# Substitutions in a nanobody against a MurR/RpiR family regulator

The target is a DNA-binding transcriptional regulator of the MurR/RpiR family, possibly just one domain of it.

Target sequence: MLPFSSPQTSPSIRDLKQLIAERRIDFPALPEKAMRLLLSQPEIIAFGTLQSVARSCGVSGTTIMRLASRSGYSSFKEMKGAFRQYLISVARMNQ

Starting nanobody: QVQLQESGGGLVQAGGSLRLSCAASGNPSGLIYMGWYRQAPGKEREFVAAISTRRIKVYADSVKGRFTISRDNAKNTVYLQMNSLKPEDTAVYYCASFDPEYWGQGTQVTVSS

The predicted pose of the binder on its target:
Amino acid sequence: MLPFSSPQTSPSIRDLKQLIAERRIDFPALPEKAMRLLLSQPEIIAFGTLQSVARSCGVSGTTIMRLASRSGYSSFKEMKGAFRQYLISVARMNQ
Amino acid sequence: QVQLQESGGGLVQAGGSLRLSCAASGNPSGLIYMGWYRQAPGKEREFVAAISTRRIKVYADSVKGRFTISRDNAKNTVYLQMNSLKPEDTAVYYCASFDPEYWGQGTQVTVSS
Repeated sequence: MLPFSSPQTSPSIRDLKQLIAERRIDFPALPEKAMRLLLSQPEIIAFGTLQSVARSCGVSGTTIMRLASRSGYSSFKEMKGAFRQYLISVARMNQ
Repeated sequence: QVQLQESGGGLVQAGGSLRLSCAASGNPSGLIYMGWYRQAPGKEREFVAAISTRRIKVYADSVKGRFTISRDNAKNTVYLQMNSLKPEDTAVYYCASFDPEYWGQGTQVTVSS
């Protein structure tokens, strides 16, 4: 259970990275590999679809949806939005 | 309020080239990523390419090696150079940004066989 399962706000990607680093959430091997790819290349999901993300990560769309749920998002769209915000924040910091 | 205006669409033979432009007006200084989506009749809109203010470029697999995105930050204008065009590239091409989300009105690209 993630501390960000509250319905009031979506978890940020920075918060999710912190929880993973602190081992407060974990993933089975395939979702973990998928999450590592998405965290290293956030553009895959920021500009993609469920199908294209699943293909890039080498998993099923159901696995991507379960990854989103386990990460504290209510939908793929919500997780995608969080990655879009993350991509923007990274671009602003490098300015 | 930001407005995105596409130009450069048209009819071209397969194997040919076109260059699309997207000019941002209003107060566009906060648009970190701008890019292109396209929609063919009866199909879902799909991502084509995007570029950041620091010229980080992202391409859909279907256009890699054929399309090149570029950006002139002083003019708030993004360009899409489309080479080796195929009939399946036929679509309305939309300039877009996200966060905040803005869309242009679209420009038609038609590639004849």

The site is mostly helical, joining the target's stretch around Glu43 and Phe47 with its C-terminal run from Arg84 to Gln95. Numbering is sequential along each chain, without an antibody scheme. Every structure and outcome here is computed, with no assay behind it. Each mutant is made from the best design so far and compared with it.

## I32L

The binder's Ile32, in CDR1, rests against target Ile88 and Arg92. Does I32L strengthen predicted binding?

Prediction: No, it binds worse. The mutant has no reliable pose to inspect. Leucine is the same size as isoleucine, so branching may matter.

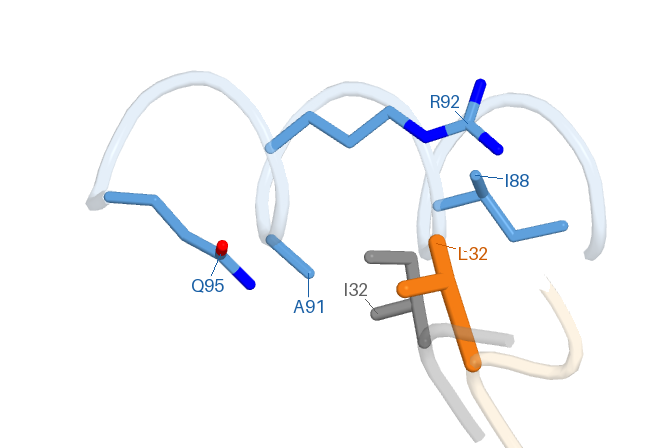
I32L near target Ile88 and Arg92, with the old side chain gray, the new one orange and target residues blue. These views use one predicted model apiece and draw its polar contacts as dashes; the text counts only contacts that most of the models share.

## F98V

In CDR3, the binder's Phe98 touches target Phe47, Arg84 and Ile88. Is F98V an improvement?

Prediction: No, a regression. Its placement on the target is uncertain, and valine may be too short to span these residues.

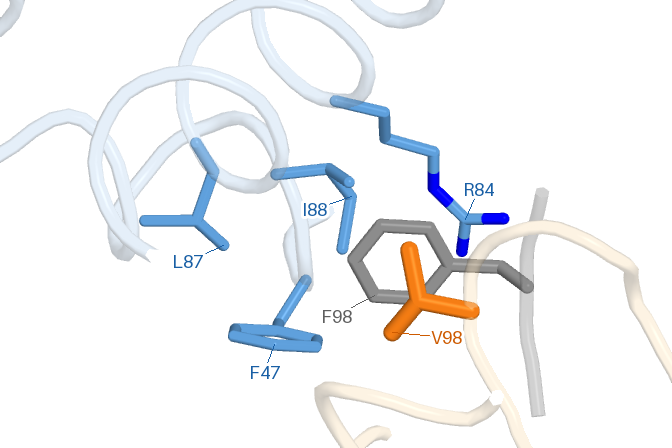
F98V with target Phe47, Arg84, Leu87 and Ile88.

## F98Y

F98Y adds a hydroxyl to the same ring, between target Phe47, Arg84 and Ile88. Would you expect the binder to attach better?

Prediction: No, it attaches less well. Again no trustworthy pose emerges. A rigid ring with a polar tip may be hard to accommodate.

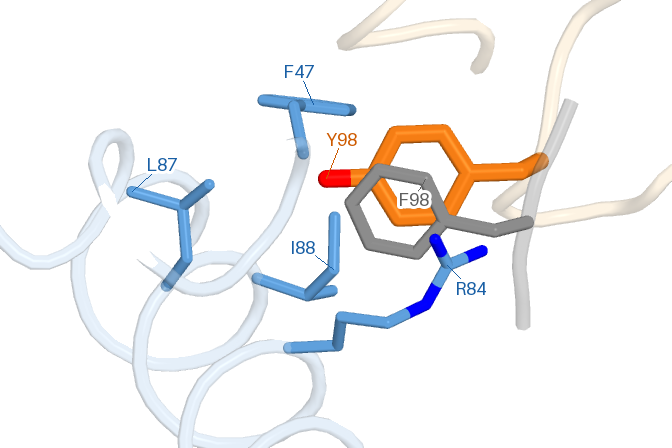
F98Y beside target Phe47, Arg84, Leu87 and Ile88.

## F98M

F98M offers target Phe47, Arg84 and Ile88 a flexible chain in place of the ring. Does predicted binding rise?

Prediction: Yes, it goes up. Met98 keeps those partners and also reaches target Leu87 in this model, probably because a long, nonpolar chain can mold itself to the surface. F98M is carried forward.

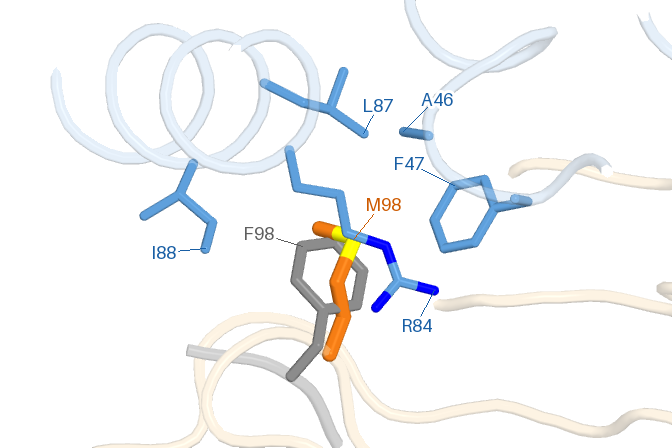
F98M among target Ala46, Phe47, Arg84, Leu87 and Ile88.

## Y33F

The binder's Tyr33, in CDR1, lies against target Phe47 and Leu87. Is removing its hydroxyl with Y33F an improvement?

Prediction: No, a step back. Phe33 keeps both contacts and adds target Ala91, but binder Ile32 loses target Ile88. The hydroxyl may help position the loop.

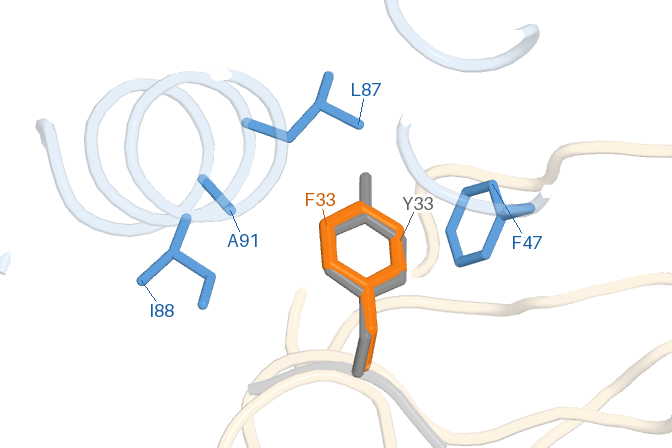
Y33F with target Phe47, Leu87, Ile88 and Ala91.

## D99S

The binder's Asp99, in CDR3, hydrogen-bonds to target Gln85. After D99S, should the binder attach better?

Prediction: No, less well. Serine preserves the hydrogen bond, while binder Ile32 loses touch with target Arg92. That hints at a shift in seating, though the cause is unclear.

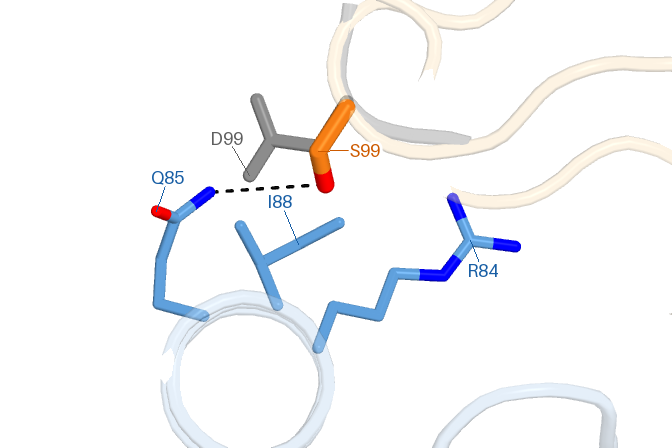
D99S near target Arg84, Gln85 and Ile88.

## D99Y

D99Y puts an aromatic ring where the binder's Asp99 bonds to target Gln85. Does predicted binding strengthen?

Prediction: No, it falls sharply. Tyr99 both bonds to and presses against Gln85, so the contacts do not explain the drop. Its bulk may be awkward here.

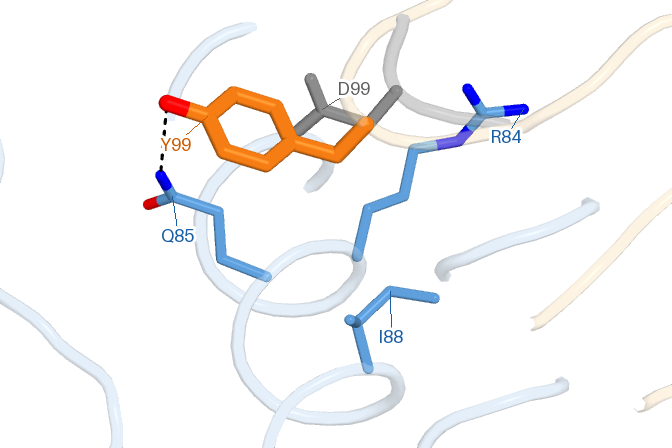
D99Y beside target Arg84, Gln85 and Ile88.

## V58H

In CDR2, the binder's Val58 touches target Glu43 and Phe47. Is V58H an improvement?

Prediction: Yes, an improvement. His58 has the same partners, so the reason is uncertain. A compact, polar ring plausibly suits a spot between an acid and an aromatic residue. V58H is kept.

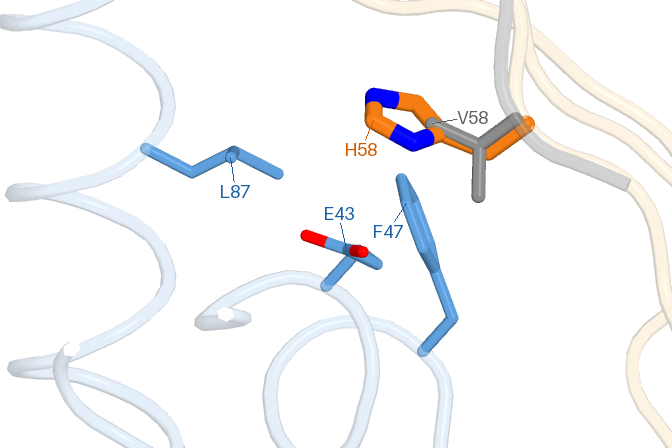
V58H with target Glu43, Phe47 and Leu87.

## R54N

The binder's Arg54, in CDR2, touches the target's terminal Gln95 and hydrogen-bonds to its backbone. Would you expect R54N to attach better?

Prediction: Yes, it attaches better. Asn54 instead nestles against target Ala91 and bonds to its backbone. A short polar group on the helix may be a steadier anchor than a long one at the chain's end. R54N joins F98M and V58H.

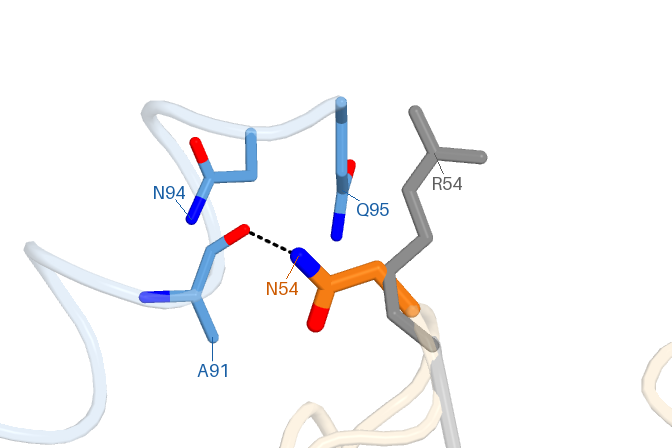
R54N near target Ala91, Asn94 and Gln95.

## I32L alongside Met98, His58 and Asn54

In this background, binder Ile32 still meets target Ile88 and Arg92. Does I32L raise predicted binding here?

Prediction: No, it binds worse. Leu32 keeps both partners, while binder Asn54 stops packing against target Ala91 and gains a bond to the backbone of target Asn94. Different branching may nudge the neighboring loop.

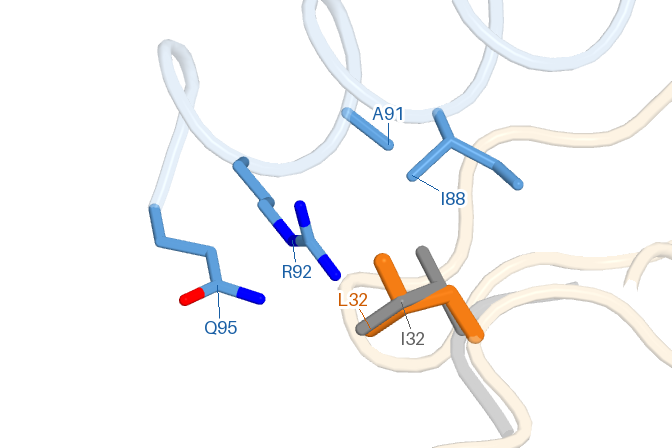
I32L with target Ile88, Ala91, Arg92 and Gln95.

## Y33N

Y33N replaces the binder's ring against target Phe47 and Leu87 with a small amide. Is this an improvement?

Prediction: No, a large regression. No dependable pose is found. Asparagine probably cannot cover this hydrophobic patch.

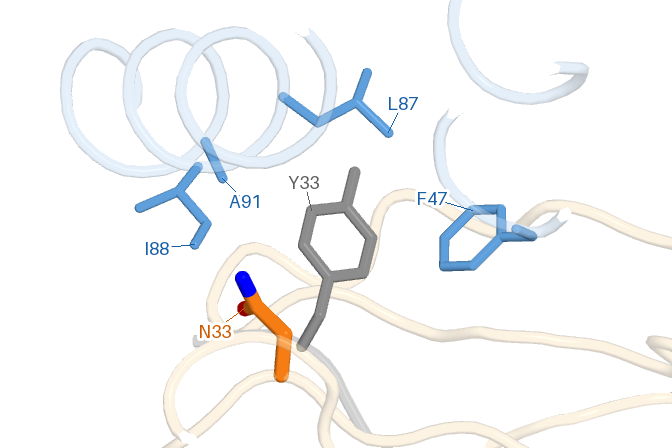
Y33N laid onto the earlier design's pose, near target Phe47 and Leu87.

## M98E

The binder's Met98 now touches target Phe47, Arg84 and Ile88, and its backbone hydrogen-bonds to Arg84. Should M98E attach better?

Prediction: No, less well. Glu98 still touches Phe47 and Arg84 and forms a salt bridge with the latter, but loses Ile88 and the backbone bond. Binder Glu101 also loses its own bridge to Arg84. New contacts from binder Asn54 to target Asn94 and binder His58 to target Leu87 do not compensate. The mutant seems to swap one salt bridge for another at the cost of nonpolar packing.

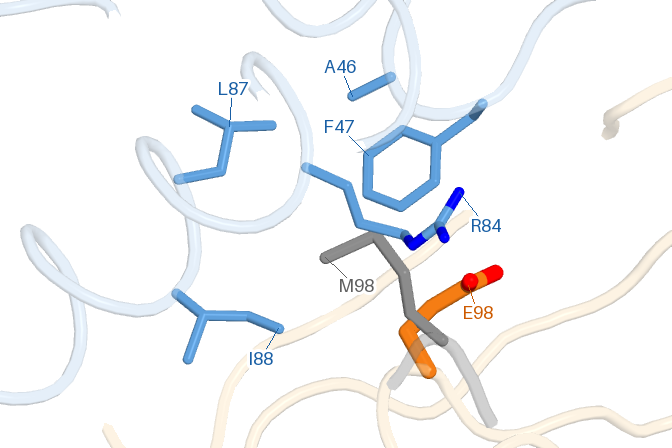
M98E among target Phe47, Arg84, Leu87 and Ile88.

## Y33M

Y33M sets a flexible, nonpolar chain where binder Tyr33 meets target Phe47 and Leu87. Does predicted binding rise?

Prediction: No, it binds far worse. Met33 retains only Phe47, and binder Asn54 and Ile56 both lose target Ala91. The ring may support CDR2's seating as well as making its own contacts.

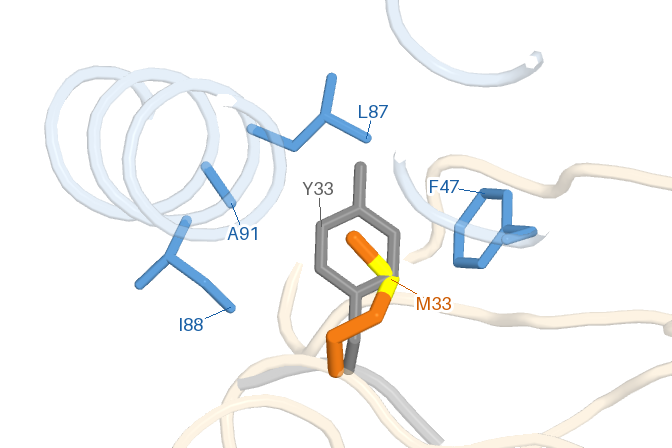
Y33M beside target Phe47, Leu87, Ile88 and Ala91.

## D99G

D99G removes the side chain at binder position 99, which bonds to target Gln85. Is that an improvement?

Prediction: No, binding is neither better nor worse. Gly99 loses the bond and only grazes target Ile88, while binder Glu44 gains packing and a hydrogen bond with target Thr49. The Gln85 bond appears dispensable, although the new contact may offset its loss. Asp99 stays.

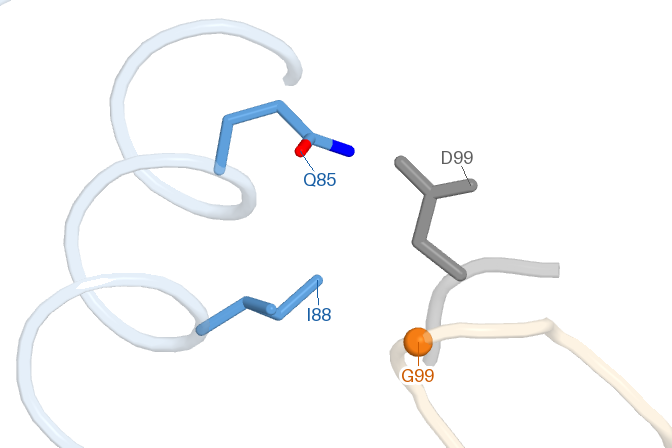
D99G near target Gln85 and Ile88.

## H58R

The binder's His58 sits against target Glu43 and Phe47. Would you expect H58R to attach better?

Prediction: No, much less well. Arg58 touches target Glu43 and Ile44 but leaves Phe47, and no salt bridge appears. Valine and histidine both touch Phe47, so losing it is a likely cause.

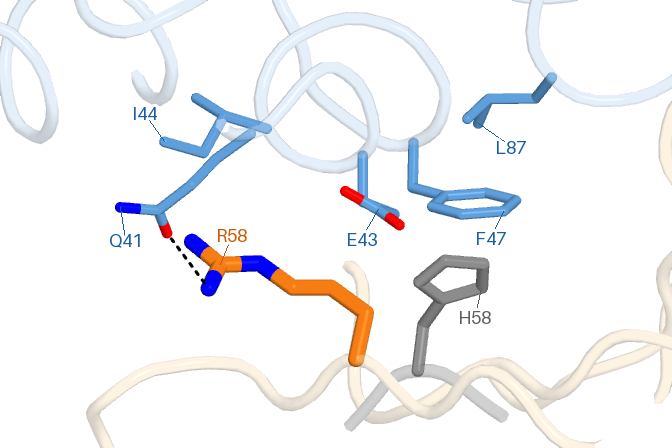
H58R with target Glu43, Ile44 and Phe47.

## N54S

The binder's Asn54 touches target Ala91 and bonds to its backbone. Does N54S strengthen predicted binding?

Prediction: No, it stays about the same. Ser54 keeps the bond and leans on target Asn94 instead, suggesting that either small polar residue can serve. Asn54 remains.

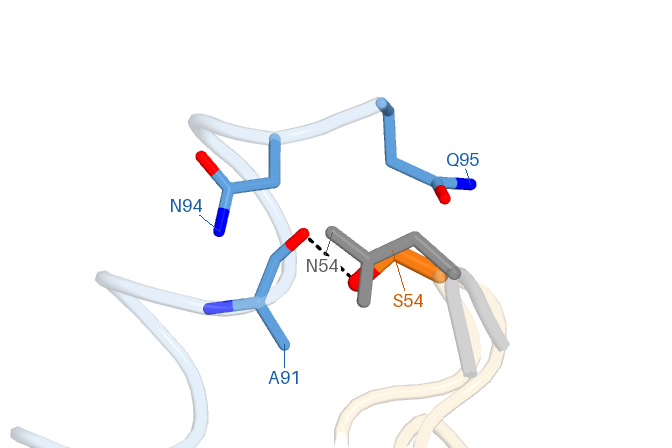
N54S beside target Ala91, Asn94 and Gln95.

## I56L

In CDR2, the binder's Ile56 rests on target Ala91. Is I56L an improvement?

Prediction: No, neither a gain nor a loss. Leu56 makes the same contact, which apparently tolerates either branching pattern. Ile56 is retained.

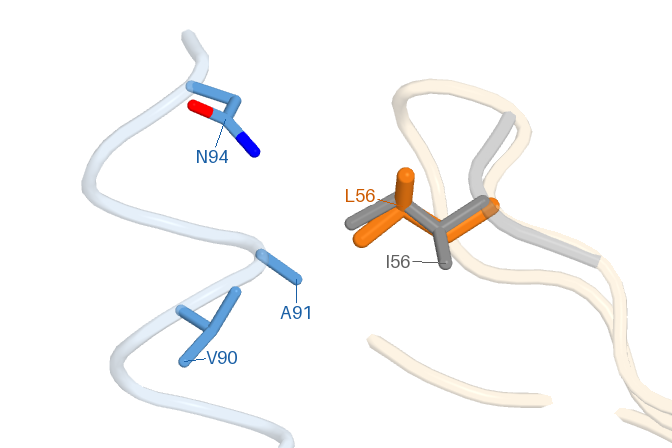
I56L near target Val90, Ala91 and Asn94.

## S52P

The binder's Ser52, in CDR2, only brushes target Ala91. After S52P, should the binder attach better?

Prediction: No, far less well. Pro52 also just brushes Ala91, but binder Ile56 loses its contact there. Proline restricts the backbone and lacks an amide hydrogen, so it may distort the loop.

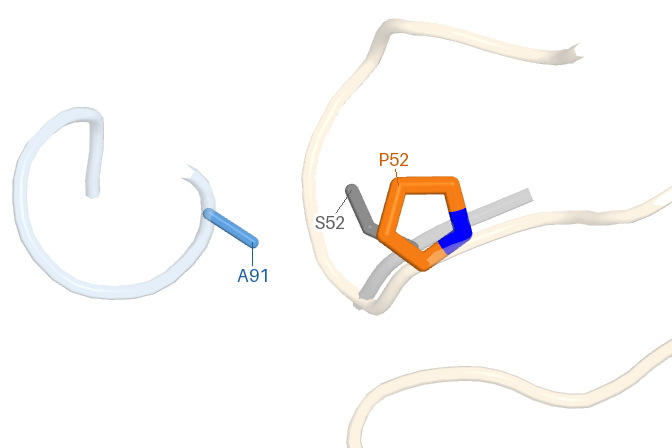
S52P with target Ala91.

## G30Y

The binder's Gly30, in CDR1, makes no lasting contact with the target. Does G30Y raise predicted binding?

Prediction: No, it stays about level. Tyr30 finds no stable partner either, which probably explains the result, though binder Asn54 gains a bond to the backbone of target Asn94. Gly30 stays.

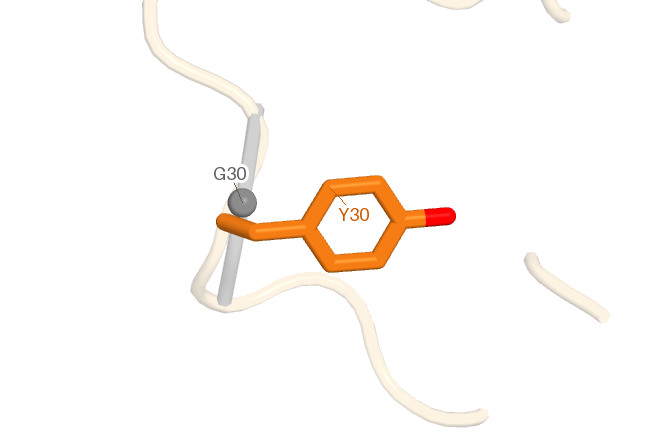
G30Y, with no target residue close enough to be drawn.

## The resulting design

The best design overall carries F98M, V58H and R54N. It is predicted to bind far better than the start, with a confidently modelled interface.

Final nanobody: QVQLQESGGGLVQAGGSLRLSCAASGNPSGLIYMGWYRQAPGKEREFVAAISTNRIKHYADSVKGRFTISRDNAKNTVYLQMNSLKPEDTAVYYCASMDPEYWGQGTQVTVSS

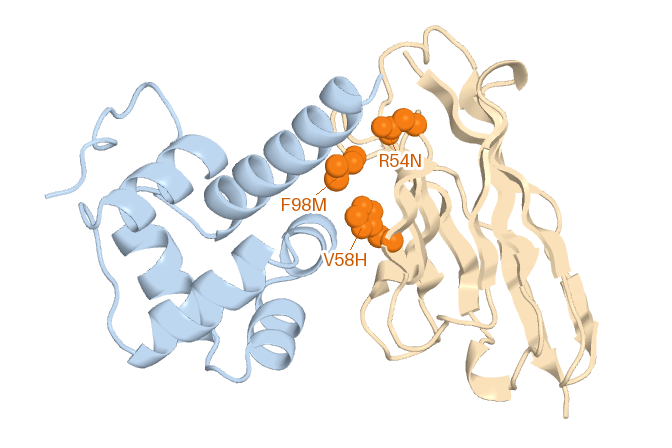
The final complex, with the target pale blue, the binder pale orange and the side chains that differ from the start as orange spheres.

## What this target wants from a binder

The predictions favor broad coverage of the target's Phe47, Leu87 and Ile88. Target Phe47 is central, touched by the binder's Tyr33, Ala50, His58, Met98 and its own framework Phe47. Among the residues tried, the binder does best with tyrosine at 33, flexible nonpolar methionine at 98, compact histidine at 58 and beta-branched isoleucine at 32.

Toward the target's C-terminus, they favor a small polar residue, asparagine or serine, at binder position 54 to bond with the backbone of target Ala91, with isoleucine or leucine at 56. Binder Thr53 bonds to target Gln95 and binder Glu101 pairs with target Arg84, though neither is substituted here. Binder position 99 accepts aspartate or glycine, and tyrosine at 30 adds nothing.

The predictions disfavor losing the ring or hydroxyl at binder position 33, leucine at 32, proline at 52, serine or especially tyrosine at 99, and valine or tyrosine at 98. They also warn against adding a charge merely because an opposite one is near: both Glu98 and Arg58 give up nonpolar contacts and are predicted to bind worse.